# Reading a Binding Surface, One Swap at a Time

## The patch under the binder

Let's begin with the surface our binder covers. It is a patch where strands, loops and a helix meet, with exposed aromatic rings at its middle and charged side chains around them. The target is a chalcone isomerase family protein from unclassified Rhodoferax, and the binder is a small helical protein of 82 residues. Every structure and every outcome here comes from computer modelling, and nothing has been measured at the bench.

Target sequence: MPQATLVGSTRLKVWGFDIYDAQLWTAPGFQATRYADSALALELTYLRDFSRTDIARRSLDEMRRSAPISDAQAKAWQQKLEAAIPDVKKGDRILGIYLPQTRTARFLFNGQPSGEVSDGDFAKLFFGIWLSPQTSEPAMRKALLAGNP

Starting binder sequence: GLQEAIDALDDEAFKVMKDVWDYPKLFAQMKEVAKDFHEVVNEVKRLGRRLTAADRAEYMARLRSIRARALRVREAWRRARQ

Structure prediction before any mutation:
Amino acid sequence: MPQATLVGSTRLKVWGFDIYDAQLWTAPGFQATRYADSALALELTYLRDFSRTDIARRSLDEMRRSAPISDAQAKAWQQKLEAAIPDVKKGDRILGIYLPQTRTARFLFNGQPSGEVSDGDFAKLFFGIWLSPQTSEPAMRKALLAGNP
Amino acid sequence: GLQEAIDALDDEAFKVMKDVWDYPKLFAQMKEVAKDFHEVVNEVKRLGRRLTAADRAEYMARLRSIRARALRVREAWRRARQ
Repeated sequence: MPQATLVGSTRLKVWGFDIYDAQLWTAPGFQATRYADSALALELTYLRDFSRTDIARRSLDEMRRSAPISDAQAKAWQQKLEAAIPDVKKGDRILGIYLPQTRTARFLFNGQPSGEVSDGDFAKLFFGIWLSPQTSEPAMRKALLAGNP
Repeated sequence: GLQEAIDALDDEAFKVMKDVWDYPKLFAQMKEVAKDFHEVVNEVKRLGRRLTAADRAEYMARLRSIRARALRVREAWRRARQ
């Protein structure tokens, strides 16, 4: 995304515990109400250690806030998430990129490609964790979208 | 000192929070522990350089009590998961 701009950044805290810093970058023409229609990149810098299984399970729980996900689909998507996102230690970065032309979520771990999921339904729900009105963290969503005039 | 105790309990309490995620009653108990912990953290931050030795001792005692509660939640979790 050579023309991407930083839209916002924030720190996720859960019950006062620091979890990660998040930054949202978007392509020109991005609209928050249609976030899955254009390219975006979300970078998380972790402030604590998490296993890949914990990350995938929590991601699926959050994705279910926006739409029903069958147990079979959740299992399949959890396997894809675990394949794409490794264990993280404090300081590790996960960059998630949405590529709308191929409906693909691409993941980088500390700048190195770590996997892809070519499933537009997955990608919309996954990035919806941060960007959907149904997010469990509305203050984070607001901060990430702050630069979208 | 006091900051070291805060940092240690922050790490320990977060680990208990992760452990009890799937146990609703224990999770609710740990939420109250976390609330009280962060109240201490916020009070210490607000006082800053104005903290007296007596303040530090009082906050250390509160942190020990909060830690004891977190450990009881963790022990209940160990028993529940068998």

On the target, the strands offer Val14, Phe17 and Ile19. The loops add Trp15, Gly16, Arg48, Asp49 and Phe50, and a helix supplies Asp54, Arg57, Arg58 and Asp61. The binder lays its first two helices across this patch. Phe14 of helix 1 sits on target Phe17, Ile19, Arg48 and Phe50, while Phe27 of helix 2 meets target Trp15. In each round, one or two swaps are made on the current lead, and you may like to guess the result before I give it.

## Helix 1, from Phe50 to Phe17

Round one changes Lys18 on helix 1: K18V. For binding to the target, K18V is predicted to be beneficial, so it becomes the current lead. The old lysine lies against target Phe50 and forms a salt bridge with target Asp54. The new valine has only a slight contact with target Trp15. A salt bridge disappears and the prediction still improves, which the contacts don't explain.

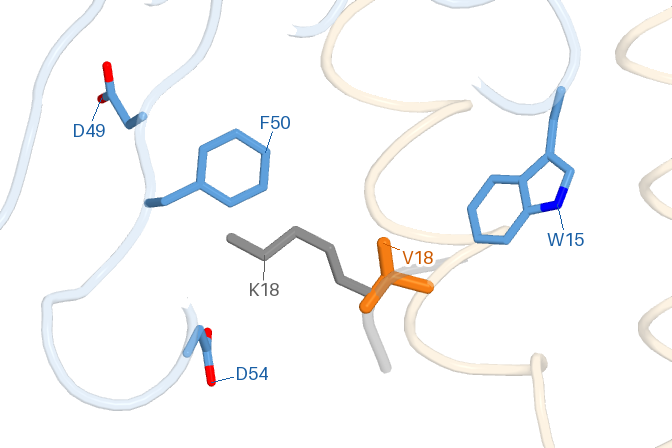
Close-up of K18V with target residues Trp15, Asp49, Phe50 and Asp54; the old side chain is gray, the new one orange and the target blue. Only one of the repeated predictions is pictured each time, with dashes for its possible hydrogen bonds; the discussion ignores those that don't recur across predictions.

Next come two neighbors on helix 1, swapped together: A13E and F14L. The effect of the pair on binding, judged against the current lead, is a large predicted reduction, and neither is kept. Glu13 still touches target Phe17, as Ala13 did. Leu14 keeps Trp15, Phe17, Ile19 and Arg48 but loses target Phe50. The missing aromatic ring may matter here, though the pair can't tell us which swap does the harm.

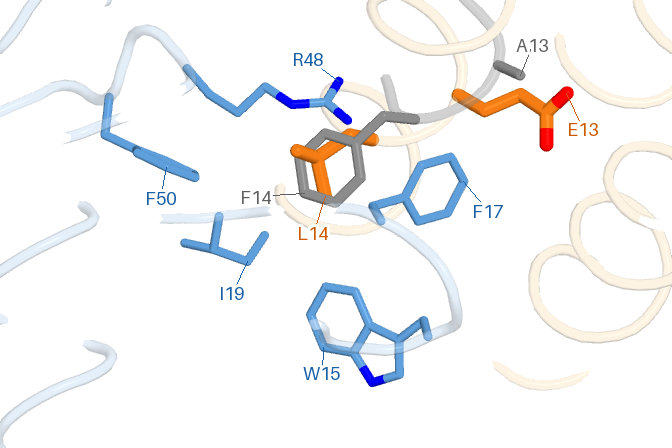
Close-up of F14L and A13E with target residues Trp15, Phe17, Ile19, Arg48 and Phe50.

The third round pairs M17L on helix 1 with H38W on helix 2. If both are introduced into the binder, binding to the target is predicted to weaken, and the lead stays put. Leu17 touches the same target residues as Met17, Trp15 and Phe17. Trp38 still covers Gly16 and Phe17, but its hydrogen bond moves from the backbone of Gly16 to that of Trp15. With contacts this similar, the cause stays open.

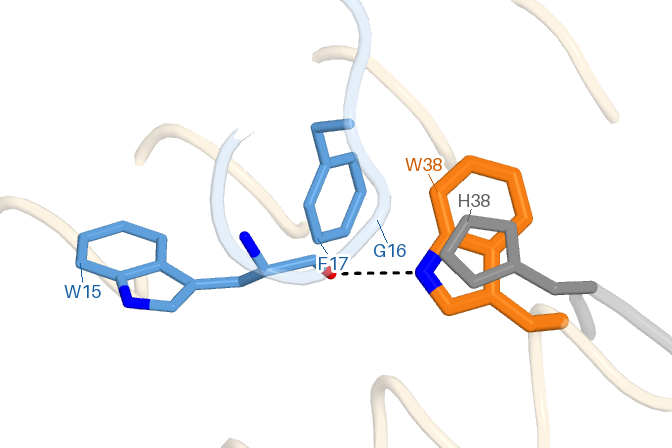
Close-up of H38W with target residues Trp15, Gly16 and Phe17.

Round four stays on helix 1 with F14I and W21V. Adding both to the binder should make binding much weaker, by the model's reckoning, so both are dropped. Ile14 keeps most of the old contacts but not target Phe50, and Val21 still meets target Trp15, as Trp21 did. Both swaps replace an aromatic side chain with a smaller aliphatic one, and that lost bulk is a plausible reason. The blame can't be divided between them.

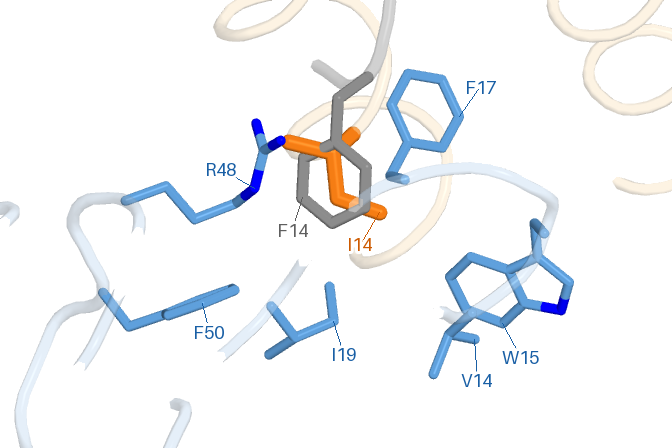
Close-up of F14I with target residues Val14, Trp15, Phe17, Ile19, Arg48 and Phe50.

## Helix 2, across Trp15

Now to helix 2, with F27K and A34V. Introducing the pair is predicted to raise binding to the target, and both are carried forward. Lys27 still lies against target Trp15, where Phe27 was. Val34 reaches both Trp15 and Phe17, while Ala34 touched only Phe17. Elsewhere, binder Phe37 lets go of Phe17, and His38 loses its hydrogen bond to the backbone of Gly16. The larger greasy side chain at 34 may help, but the two swaps arrive together and share the credit.

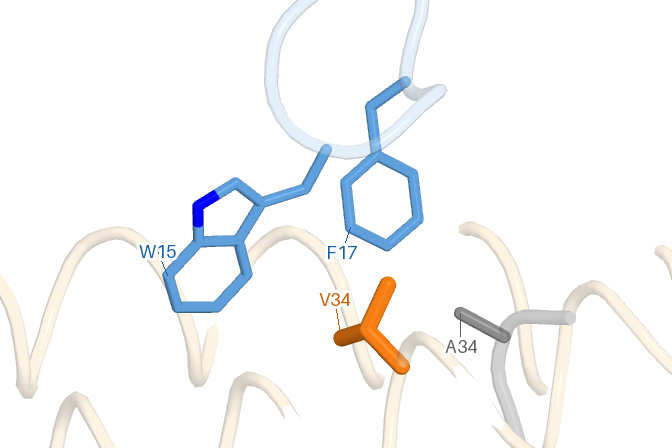
Close-up of A34V with target residues Trp15 and Phe17.

## Helix 1 again, between Phe17 and Arg48

Back at Phe14, this round tries F14E alone. For binding to the target, F14E is predicted to be detrimental, and the phenylalanine stays. Glu14 keeps target Phe17, Arg48 and Phe50 but loses Ile19. Away from the swap, binder Asp22 loses its salt bridge with target Arg58. The likely trouble is that a charged side chain is a poor replacement for an aromatic ring on a largely greasy surface, even with an arginine nearby.

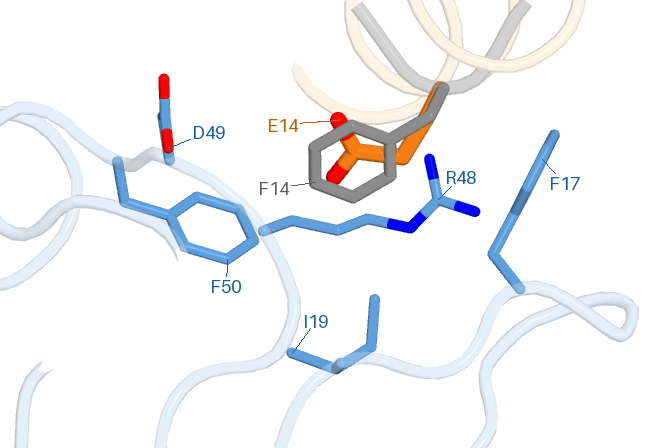
Close-up of F14E with target residues Phe17, Ile19, Arg48, Asp49 and Phe50.

The next round combines D10N and M17E, both on helix 1. The effect of the two on binding, judged against the current lead, is a large predicted reduction, and neither survives. In the lead, Asp10 touches target Phe17 and forms a salt bridge with Arg48, while Met17 covers Val14, Trp15 and Phe17. For the variant, the model can't settle on a trustworthy placement, so there are no new contacts to read. Putting a charge where Met17 meets greasy residues is a reasonable suspect, but only a suspect.

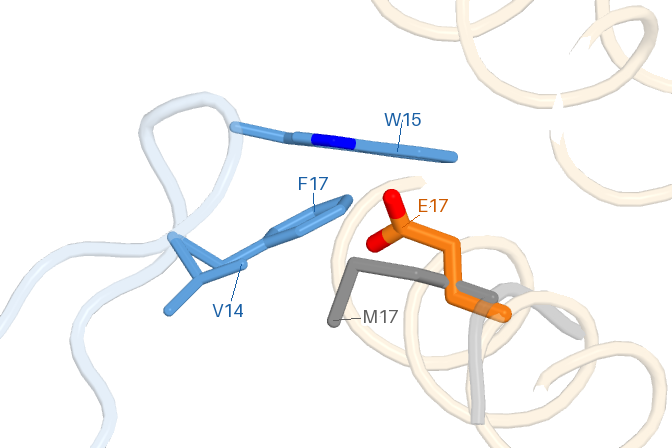
Close-up of M17E, with the variant laid onto the earlier design's pose, and target residues Val14, Trp15 and Phe17.

Here is D10N by itself. If D10N is introduced into the binder, binding to the target is predicted to weaken, so Asp10 is retained. Asn10 still touches Phe17, but a hydrogen bond to target Arg48 replaces the salt bridge. Binder Asp11 picks up a salt bridge with that same arginine, yet the prediction doesn't recover. Asparagine is nearly the same size as aspartate, so the lost negative charge is the natural inference.

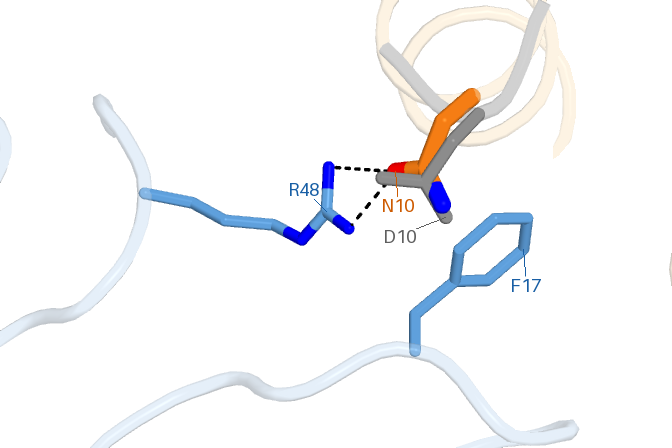
Close-up of D10N with target residues Phe17 and Arg48.

Met17 also gets a solo test, M17S. Adding M17S to the binder should make binding much weaker, the model suggests, and the lead is unchanged. Met17 covers target Val14, Trp15 and Phe17, whereas Ser17 keeps only Trp15. Nearby, binder Asp10 loses its contact with Phe17, and Trp21 loses Val14 and Arg58. A small polar side chain probably can't fill the greasy space that methionine occupies.

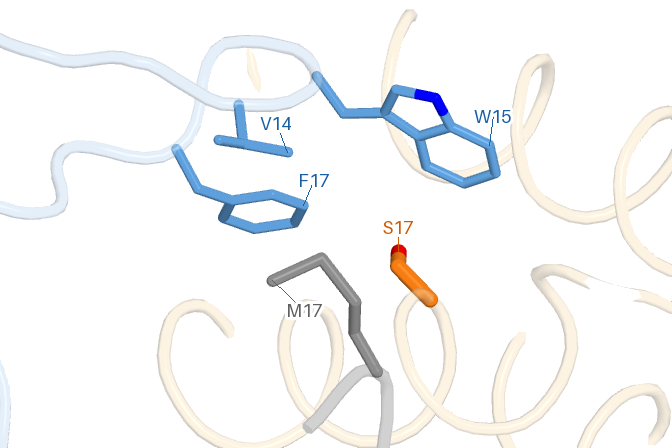
Close-up of M17S with target residues Val14, Trp15 and Phe17.

Phe14 returns once more, cut down this time: F14A. Introducing F14A is predicted to lower binding to the target by a large margin, so it is set aside. Ala14 holds on to Phe17 and Arg48 but loses Ile19 and Phe50, and the whole binder shifts in its pose. New polar contacts do form: the backbone of Asp10 hydrogen-bonds to Arg48, Asp11 makes a salt bridge with it, and Lys15 hydrogen-bonds to the backbone of target Asp49. They don't appear to make up for the missing ring.

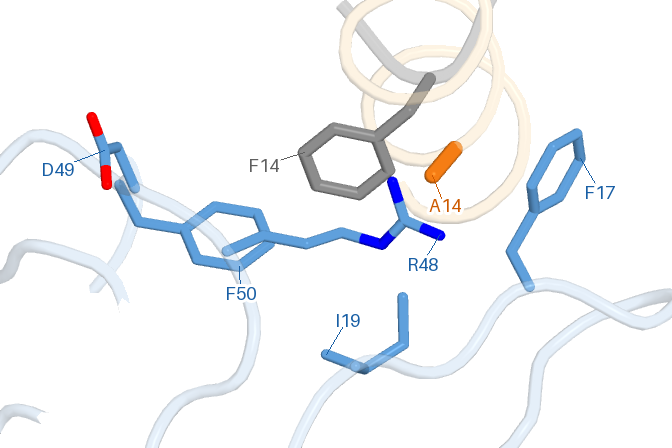
Close-up of F14A with target residues Phe17, Ile19, Arg48, Asp49 and Phe50.

## Helix 2 again, from Trp15 to Gly16

On helix 2, we turn to the lysine the lead now carries, with K27R. For binding to the target, K27R is predicted to be neutral, and the lead keeps Lys27. Both side chains lie against target Trp15. Arginine, like lysine, is long and positively charged, which may be why so little changes.

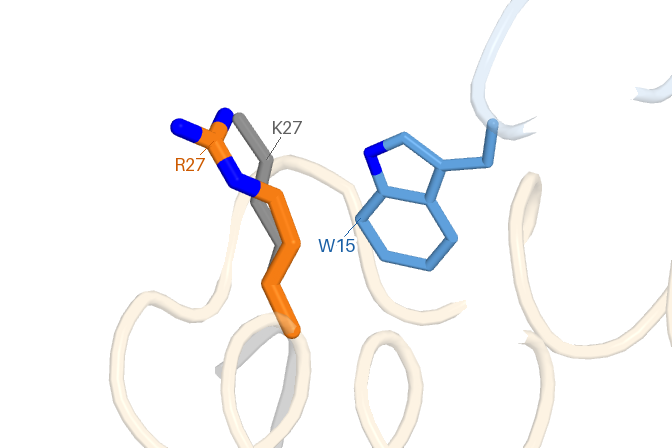
Close-up of K27R with target residue Trp15.

The following round takes K31Q and V34N together. The effect of this pair on binding, judged against the current lead, is a large predicted reduction, so neither goes forward. Lys31 rests on target Trp15, but Gln31 has no steady contact. Val34 covers Trp15 and Phe17, and Asn34 keeps only Phe17. Across the interface, Met17 also loses Val14 and Phe17. Polar asparagine is probably a poor fit against these aromatic rings, though Gln31 may share the blame.

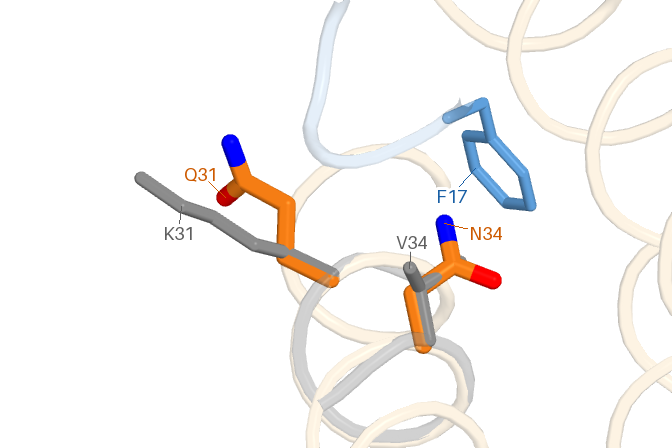
Close-up of V34N and K31Q, with the old binder laid onto the new pose, and target residue Phe17.

Now H38F on helix 2 is joined by A53P on helix 3. If both are introduced into the binder, binding to the target is predicted to improve, and the pair enters the current lead. His38 touches Gly16 and Phe17 and hydrogen-bonds to the backbone of Trp15. Phe38 gives up that bond and lies against all three residues. Position 53 has no steady target contact before or after. More aromatic contact at 38 is a plausible source of the gain, but A53P hasn't been tested separately.

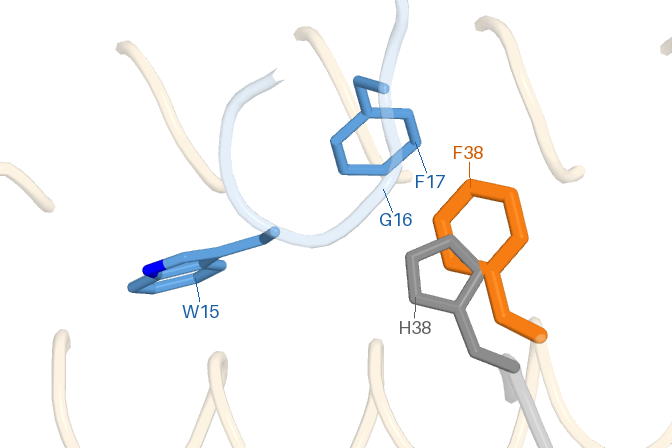
Close-up of H38F with target residues Trp15, Gly16 and Phe17.

## Both helices around the aromatic core

Two core positions on helix 1 change next: F14I and M17W. Adding both to the binder should make binding much weaker, according to the prediction, and the lead holds. Ile14 loses Ile19 and Phe50 on the target. Trp17 keeps all of Met17's contacts and adds Ile19, yet binder Trp21 loses Val14 and Trp15. The bulk of Trp17 may be crowding its neighbors, but the loss of Phe14 is tangled up in the same result.

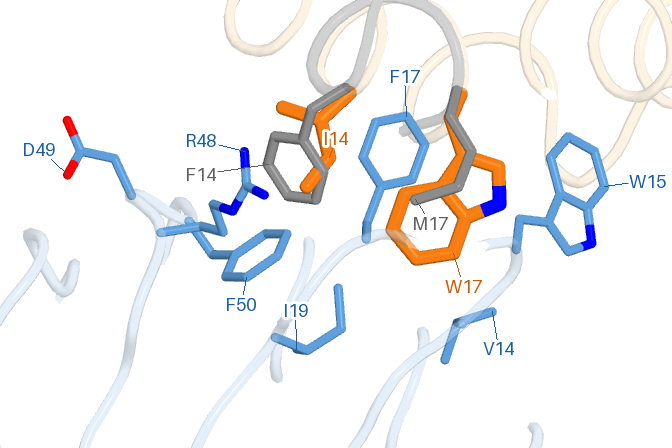
Close-up of M17W and F14I with target residues Val14, Trp15, Phe17, Ile19, Arg48, Asp49 and Phe50.

D10E on helix 1 now meets K27W on helix 2. Introducing them together is predicted to lower binding to the target by a large margin, so both are discarded. Glu10 preserves the contact with Phe17 and the salt bridge with Arg48. Trp27 keeps Trp15 and gains Val14. Around them, Ala13 loses Phe17, Phe14 loses Ile19 and Trp21 loses Val14. Perhaps the larger side chains disturb their neighbors, but the pair doesn't show which one is responsible.

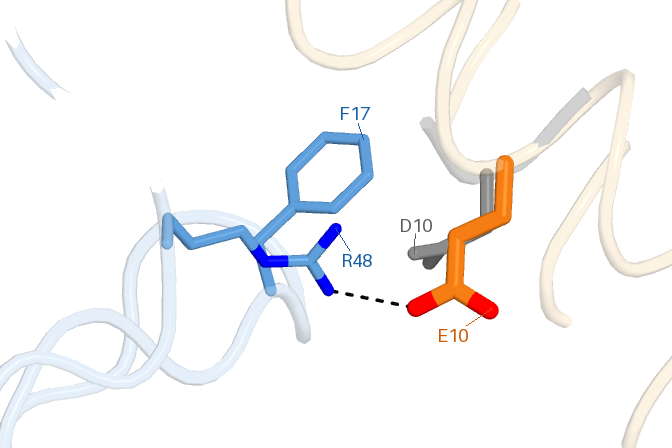
Close-up of D10E with target residues Phe17 and Arg48.

The same two helices now receive D10W and K31Q. For binding to the target, the combination is predicted to be strongly detrimental, and the lead remains as it was. Trp10 still touches Phe17 but can't keep the salt bridge with Arg48. Gln31 stays on Trp15, as Lys31 did. Losing the negative charge at 10 is the likelier reason, though K31Q may contribute.

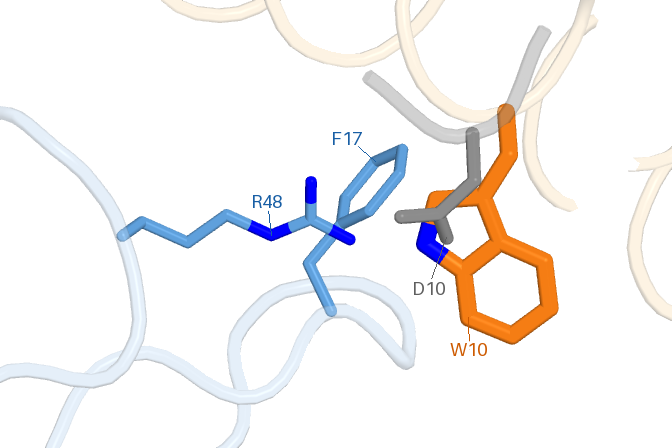
Close-up of D10W with target residues Phe17 and Arg48.

## The assembled interface

That was the last round, so the current lead is the overall best. It carries K18V, F27K, A34V, H38F and A53P, and its predicted binding is far better than the starting design's.

Final binder sequence: GLQEAIDALDDEAFKVMVDVWDYPKLKAQMKEVVKDFFEVVNEVKRLGRRLTPADRAEYMARLRSIRARALRVREAWRRARQ

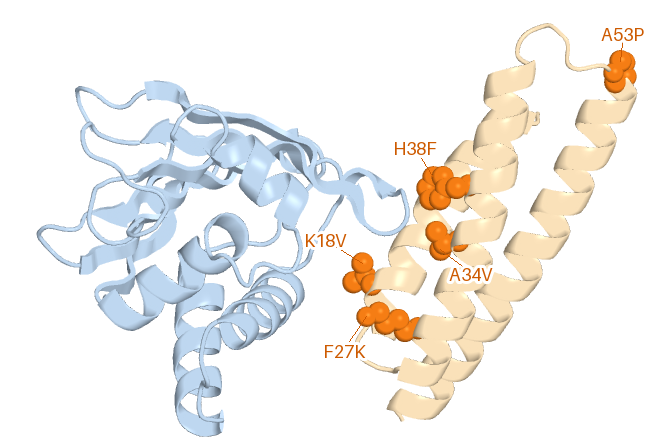
The whole final complex, with the target pale blue, the binder pale orange and the side chains that differ from the start shown as orange spheres.

## What this target wants from a binder

The predictions favor an aromatic side chain at binder position 14, over target Phe17, Ile19, Arg48 and Phe50. Alanine and glutamate both lose ground there on their own, and leucine and isoleucine appear only in losing pairs. Position 17 favors methionine over target Val14, Trp15 and Phe17. Serine alone is much worse, while leucine, glutamate and tryptophan fail only in company.

At position 10, keep the negative charge facing target Arg48, and prefer aspartate. Asparagine alone weakens the prediction, and glutamate remains unresolved.

On helix 2, a long, positively charged side chain suits position 27 beside target Trp15, with lysine and arginine about equal. Valine at 34 and phenylalanine at 38 look favorable against the aromatic patch, but each arrives with a partner swap. Lysine at 31 is the cautious choice, since glutamine appears only in losing pairs. Valine at 18 is favored too, even without a clear explanation in the contacts.

So what should you avoid? Don't shrink the core at 14 or 17, and don't neutralize position 10. Don't count contacts and stop there, either: K18V gives up a salt bridge and is still predicted to help, while M17W, paired with F14I, gains a contact in a design predicted to be much weaker.